Mutations in a nanobody designed against an Azospirillum tail fiber protein

The nanobody covers a patch of helix and adjoining loops on the Azospirillum tail fiber protein, where isoleucine, proline and tyrosine side chains lie among polar groups. All structures and outcomes described here are computed predictions that no measurement has verified.

Target sequence: MLDSFFGQIALLAFDRVPKGFMKCEGQVLNYSIDKKFIPLYSLIGNRFGGNSARHEFNLPDLRGKSPVPEMCYMICVDGIYPEFDH

Starting nanobody: QVQLQESGGGSVQAGGSLRLSCVASGSTSLILLMDWYRQAPGKQRELVAGIFSNGYTSYGDFVKGRFTISRDNAKNTVYLQMDSLKPEDTAVYYCAAYRLDEGNELEVYWGHGTQVTVSS

Co-folded model of the target and the binder:
Amino acid sequence: MLDSFFGQIALLAFDRVPKGFMKCEGQVLNYSIDKKFIPLYSLIGNRFGGNSARHEFNLPDLRGKSPVPEMCYMICVDGIYPEFDH
Amino acid sequence: QVQLQESGGGSVQAGGSLRLSCVASGSTSLILLMDWYRQAPGKQRELVAGIFSNGYTSYGDFVKGRFTISRDNAKNTVYLQMDSLKPEDTAVYYCAAYRLDEGNELEVYWGHGTQVTVSS
């Protein structure tokens, strides 16, 4: 069930958070306190804010952006690391 | 299965400069972060600088713009340019690499360290 890439955004018809995901609510994460966020940070960096001097970065904030209020955007924080062409 | 080899250490007068190198070999794909740490006698190891595969960098508070971390991907090499050196910078400097394995587990690898000595 881990076919998602780190940083992949899913729009779900429910608000119960799947394993390996977090809601897109602009949360501040710290990759030096929690090393499991290193792969995600290597992909998204400070694109959505955060204090790089404190090793902090933000998830996107997509509250209120769903097509209907019952749906939730979620981001994969523990998934497959994508391969990129050169 | 990553081997790290530091070089470029040595003795220098206060105010001088040194450039450290760390060459990674072995299974170097999916190294996501390479750090420099230092440890002075009687002190705890502390982060000096880090560079992510996406190019983002971070520095320890004590660096205050005096050191610059950089990377040459073609050579699998990370550099630490150390300017305006102070006697307080005397320490063994260690390279560390964080790699994702095939099981999606983050592993850390350490080099053997290189001595930097700054005399007043």

Residues are numbered sequentially along each chain, not by an antibody scheme. Mutations are always in the binder, and each candidate is built from and compared with the working design, the best so far.

1. Y56D replaces a CDR2 tyrosine that lies against target Tyr41, Gly45 and Asn46 and hydrogen-bonds to the Asn46 backbone. Predicted affinity stands about level with that of the starting design, which is retained. The aspartate touches only Tyr41, but a new hydrogen bond there may offset the lost contacts.

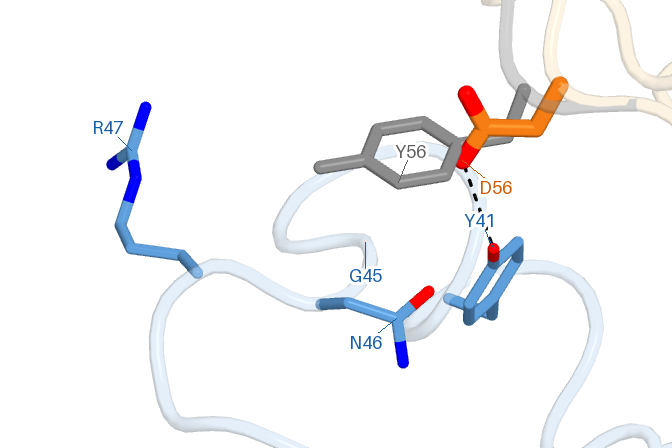
Y56D beside target Tyr41, Gly45 and Asn46, with the old side chain gray, the new one orange and target residues blue. These views use one predicted model apiece and draw its polar contacts as dashes; a bond that most other predictions lack is treated as absent in the text.

2. Y56Q exchanges the same tyrosine for glutamine. The mutation seems binding-neutral in the model and is not kept. Glutamine hydrogen-bonds to target Tyr41 and Asn46, perhaps compensating for the ring, while binder Phe52 loses target Ile38.

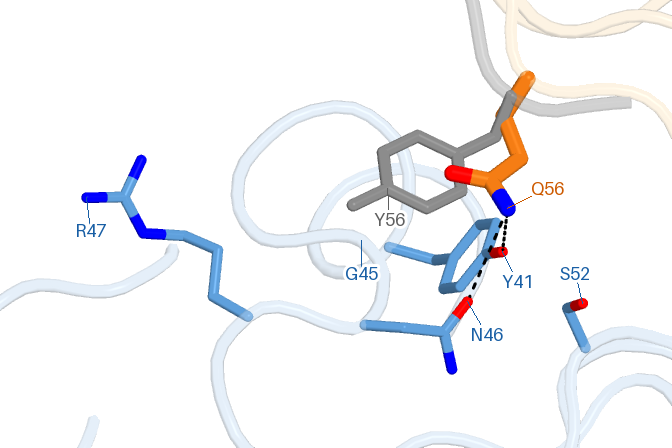
Y56Q beside target Tyr41, Gly45 and Asn46.

3. L32N places an amide in CDR1, where leucine contacts target Ile38, Pro39 and Tyr81. The swap is predicted to leave a far weaker binder and is discarded. No reliable binding arrangement emerges, so new contacts cannot be read; a polar group probably suits this hydrophobic patch poorly.

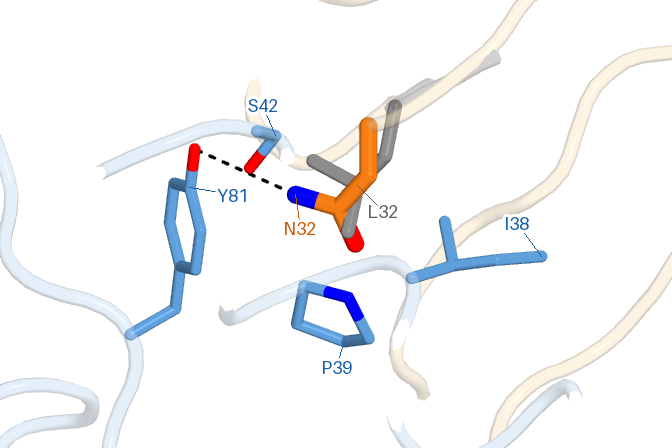
L32N with target Ile38, Pro39 and Tyr81.

4. L106E alters a CDR3 leucine resting on target Lys35 and Ile38. Computed binding hardly changes, and leucine stays. Glutamate finds no lasting partner, not even Lys35, and neighboring contacts shift, suggesting that this leucine contributes little here.

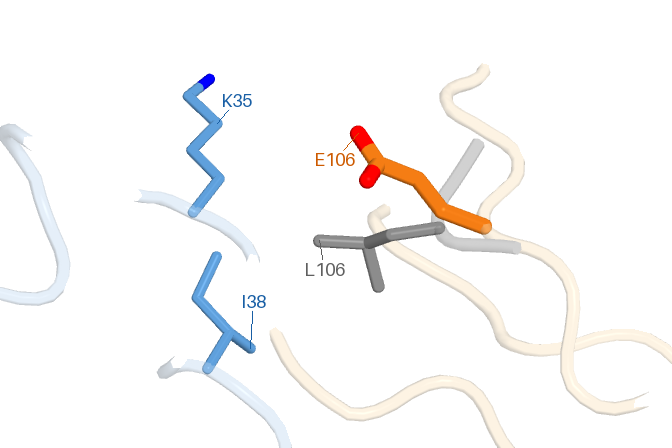
L106E with target Lys35 and Ile38.

5. Y59F/N104Q changes a CDR2 tyrosine with no stable target contact and a CDR3 asparagine hydrogen-bonded to the backbone of target Gly79. Predicted affinity rises, and this becomes the working design. Binder Phe59 grazes target His55, while Gln104 meets target Ile80 and bonds to the Tyr81 backbone. Glutamine's longer reach may help, but neither mutation is tested alone.

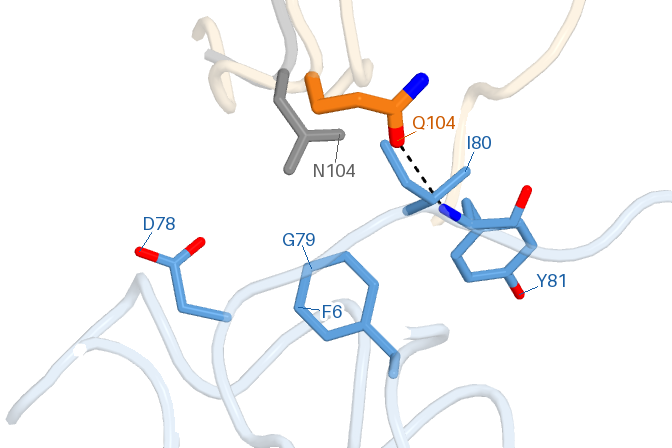
N104Q with target Gly79, Ile80 and Tyr81.

6. L30K/F52Y alters a CDR1 leucine touching target Tyr81 and a CDR2 phenylalanine set among target Tyr31, Ile38, Tyr41 and Ser42. The pair seems to hurt modelled binding and is dropped. Binder Lys30 trades Tyr81 for a salt bridge with target Glu83, and binder Tyr52 loses Ile38. Lost nonpolar packing may outweigh the new charge pair.

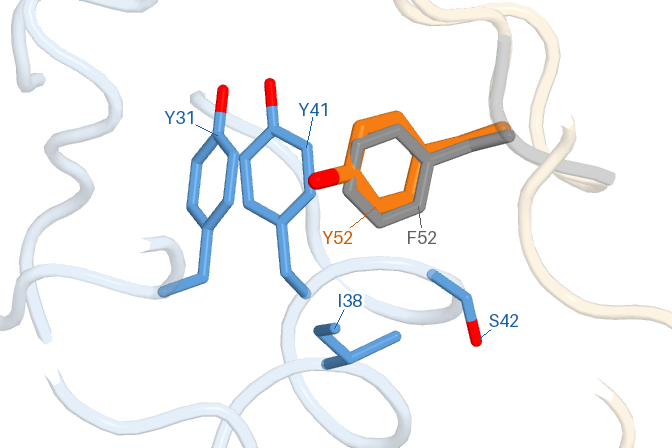
F52Y among target Tyr31, Ile38, Tyr41 and Ser42.

7. S53V/Y98W replaces a CDR2 serine that brushes target Ser42 and Tyr81 and a CDR3 tyrosine lying on target Lys35 and Ile38. The swaps are expected to give a stronger binder, and both carry forward. Each new residue keeps the same partners, so the contacts do not explain the gain; added nonpolar surface at either site may contribute.

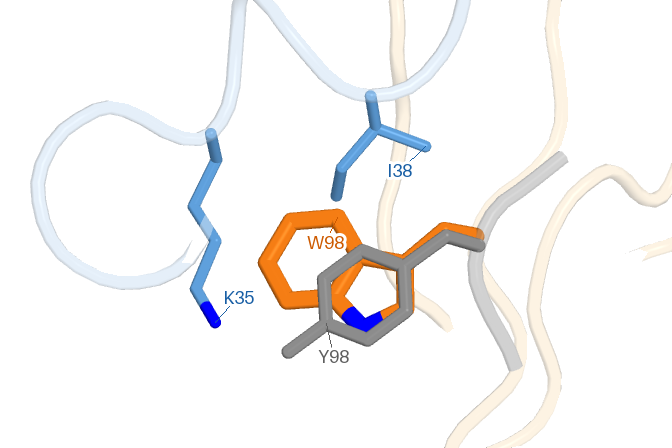
Y98W beside target Lys35 and Ile38.

8. L33F/W98K changes a CDR1 leucine touching target Ile38 and the tryptophan covering target Lys35 and Ile38. Predicted binding suffers greatly, and the pair is rejected. Binder Phe33 holds no steady contact, Lys98 only skims Ile38, and binder Tyr37 and Leu106 lose Lys35. Uncovering Ile38 and bringing like charges together are both plausible costs.

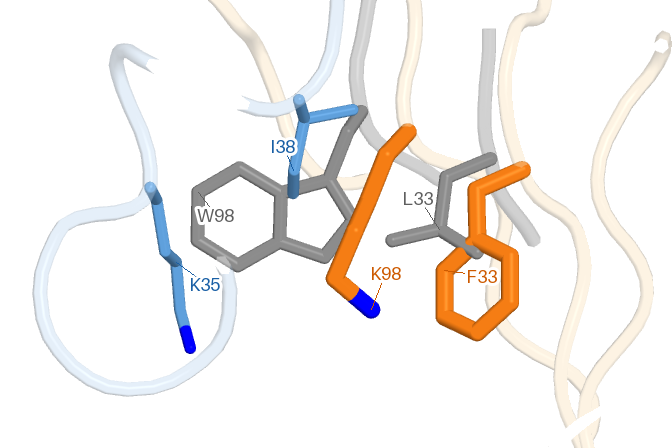
L33F/W98K with target Lys35 and Ile38.

9. Y56F/L100R alters the tyrosine now resting on target Tyr41 and Gly45 and a CDR3 leucine against target Pro39 and Tyr81. Computed affinity stands below that of the working design, which is retained. Phenylalanine preserves the packing, whereas arginine turns to target Phe6, a salt bridge with Asp78 and a hydrogen bond to the Gly79 backbone. Binder Gln104 also loses its contacts, so disruption of CDR3 is the likelier cause.

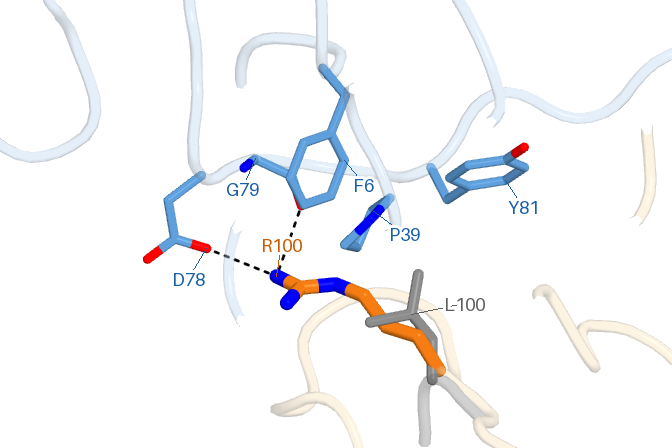
L100R with target Phe6, Pro39, Asp78, Gly79 and Tyr81.

10. L32K introduces a charge where leucine now touches target Pro39 and Tyr81. It seems to hurt binding in the model and is set aside. Lysine keeps Tyr81 but loses Pro39, consistent with a preference for a nonpolar side chain.

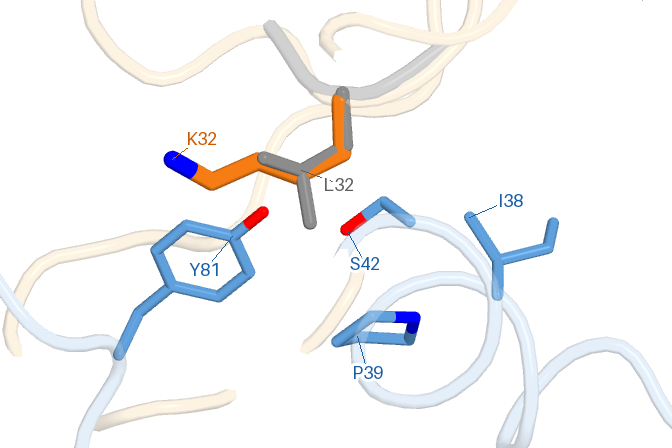
L32K with target Ile38, Pro39 and Tyr81.

11. V53Y/Y56N replaces the valine lightly touching target Ser42 and Tyr81 and the tyrosine on target Tyr41 and Gly45. The swaps leave a weaker predicted binder, and neither is kept. Binder Tyr53 merely grazes Tyr81, while Asn56 packs against and hydrogen-bonds to Tyr41. Bulk at position 53 may fit poorly, though the effects cannot be separated.

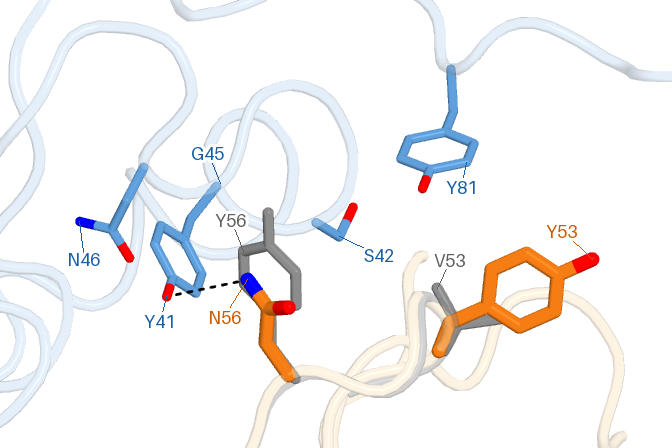
V53Y/Y56N with target Tyr41, Ser42, Gly45 and Tyr81.

12. L30F enlarges the leucine that contacts target Tyr81. Modelled binding is essentially unchanged, so leucine remains. The ring keeps Tyr81 and reaches target Glu83, a charged neighbor that probably offers it little.

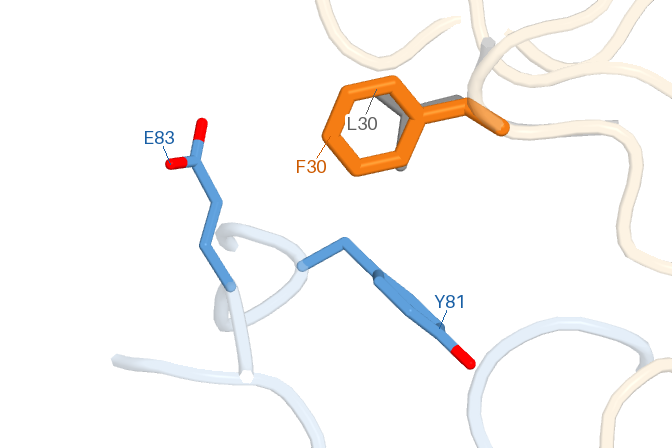
L30F beside target Tyr81 and Glu83.

13. Y56D is tried on the current working design, whose tyrosine contacts target Tyr41 and Gly45. Predicted affinity stands higher, and the mutation is adopted. Aspartate packs against and hydrogen-bonds to Tyr41, as in candidate 1, where it is neutral. The tyrosine has since lost its hold on target Asn46, so replacing it may now cost less.

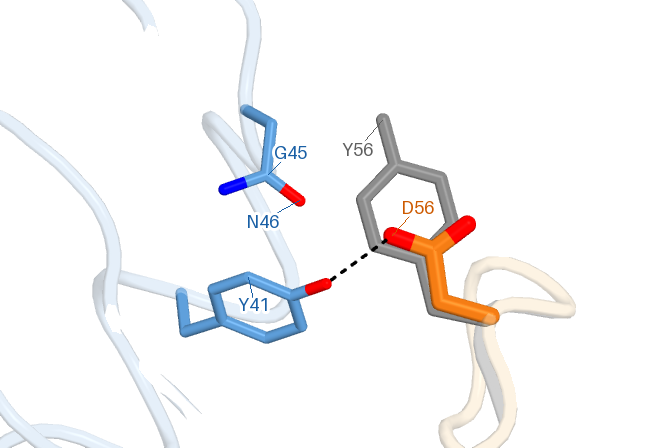
Y56D with target Tyr41, Gly45 and Asn46.

14. L32K, now alongside binder Asp56, again replaces the leucine on target Pro39 and Tyr81. It appears to weaken computed binding and is dropped. Lysine misses Pro39, and binder Leu30 loses Tyr81, reinforcing the inference that this patch prefers hydrophobic partners.

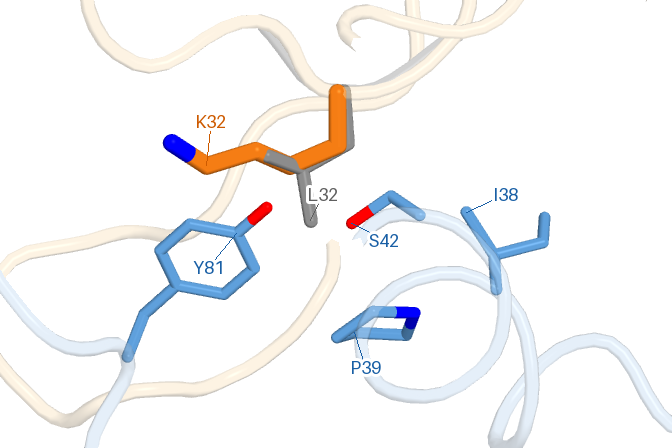
L32K near target Ile38, Pro39 and Tyr81.

15. S58L replaces a CDR2 serine that touches target Tyr31. The swap is expected to leave an about equally good binder, and serine stays. Leucine spans target Tyr31 and His55, so simply reaching the histidine seems insufficient.

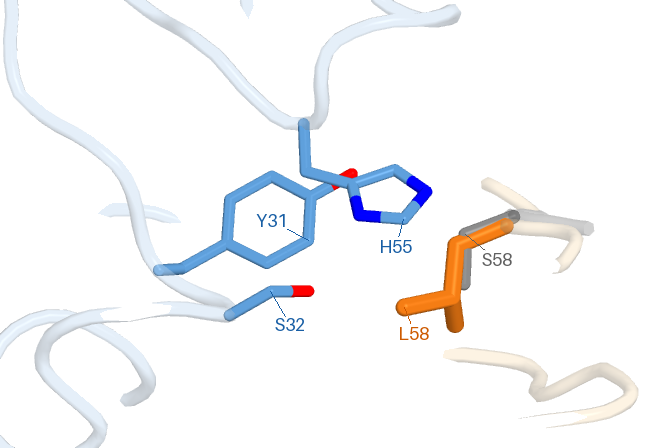
S58L with target Tyr31, Ser32 and His55.

16. S58F puts a ring in place of that serine beside target Tyr31. It helps predicted binding and enters the working design. Phenylalanine contacts target Tyr31 and His55, and binder Leu32 regains target Ile38. Since leucine at 58 reaches the same partners, the advantage may lie in a flat ring meeting aromatic neighbors.

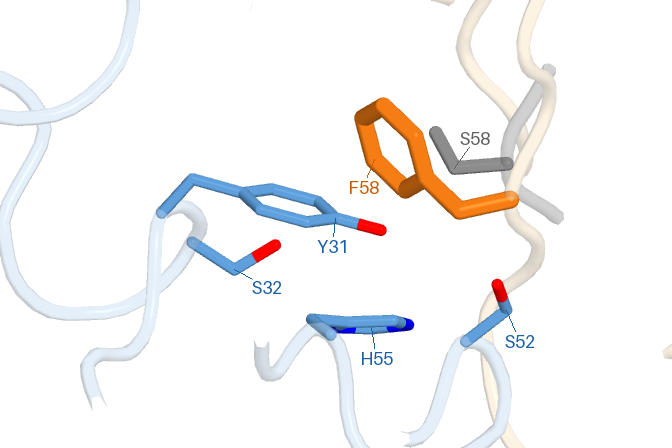
S58F with target Tyr31, Ser32 and His55.

17. D56P removes the aspartate that packs against and hydrogen-bonds to target Tyr41. Modelled affinity falls below that of the working design, so aspartate stays. Proline still touches Tyr41 but cannot form the bond; that loss, or its constraint on the loop backbone, may be responsible.

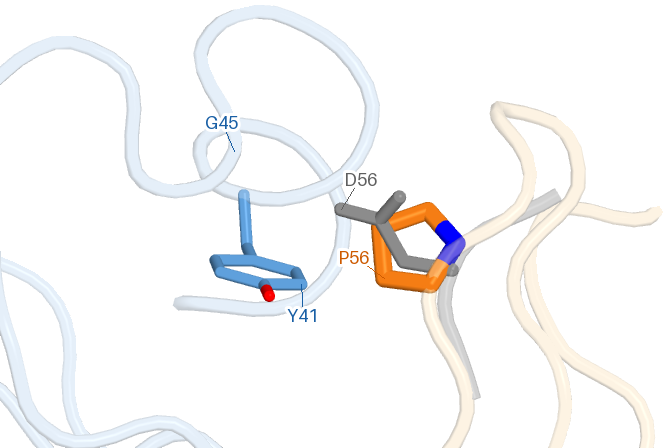
D56P beside target Tyr41 and Gly45.

18. F52Y, on its own, adds a hydroxyl to the ring among target Tyr31, Ile38, Tyr41 and Ser42. It seems to hurt predicted binding severely and is rejected. The tyrosine loses Ser42, and binder Leu33, Tyr37 and Phe58 lose target Ile38, Lys35 and Tyr31, respectively. The site probably cannot accommodate the hydroxyl, which also fits candidate 6.

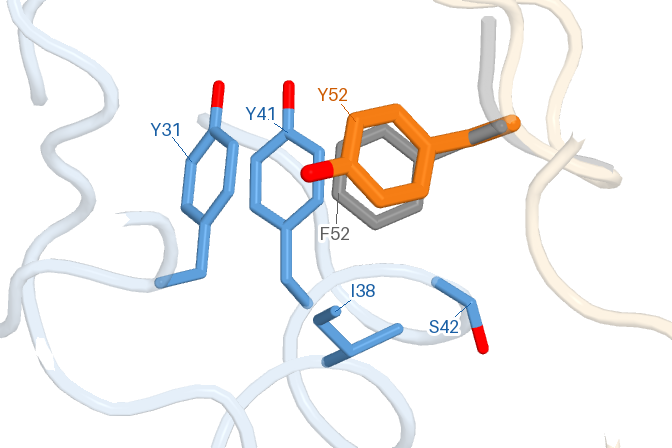
F52Y with target Tyr31, Ile38, Tyr41 and Ser42.

19. F58Y/F59L alters the ring against target Tyr31 and His55 and its neighbor, which makes a backbone hydrogen bond to His55. The swaps are predicted to leave a far weaker binder and are discarded. These contacts all persist, leaving the drop unexplained and attributable to neither mutation alone.

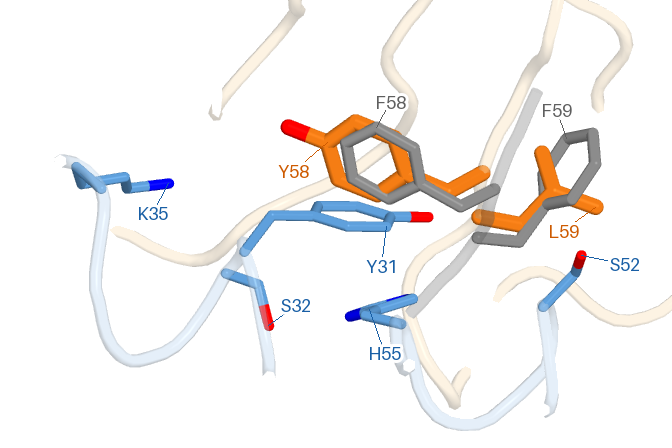
F58Y/F59L with target Tyr31, Ser32 and His55.

The best design overall is candidate 16, carrying S53V/Y56D/S58F/Y59F/Y98W/N104Q. Its predicted binding is far better than that of the start, and its interface is modelled with confidence.

Final nanobody: QVQLQESGGGSVQAGGSLRLSCVASGSTSLILLMDWYRQAPGKQRELVAGIFVNGDTFFGDFVKGRFTISRDNAKNTVYLQMDSLKPEDTAVYYCAAWRLDEGQELEVYWGHGTQVTVSS

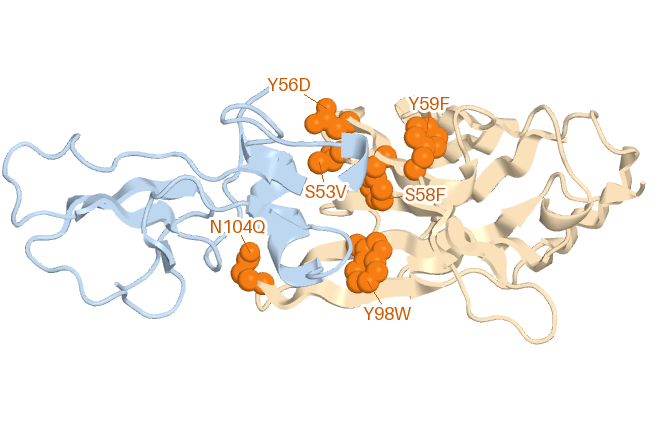
The final complex, with the target pale blue, the binder pale orange and side chains that differ from the start as orange spheres.

The predictions favor a binder that covers target Ile38, Pro39 and Tyr81 with nonpolar side chains, here Leu32, Leu33, Trp98 and Leu100, and seats Phe52 among target Tyr31, Ile38, Tyr41 and Ser42. Single mutations give the clearest support to Leu32 and Phe52. Around this core, they favor phenylalanine at binder position 58 against target Tyr31 and His55 and, in the later background, aspartate at 56 bonded to target Tyr41. Binder Val53 with Trp98, and Phe59 with Gln104, are supported only as pairs, while position 30 tolerates phenylalanine and 106 tolerates glutamate in the starting design.

The predictions argue against polar or charged residues at binder position 32, a ring hydroxyl at 52 and proline at 56, and strongly against the pairs L33F/W98K and F58Y/F59L. Candidates that trade leucine packing at 30 or 100 for a salt bridge also fare worse, although each carries a second mutation.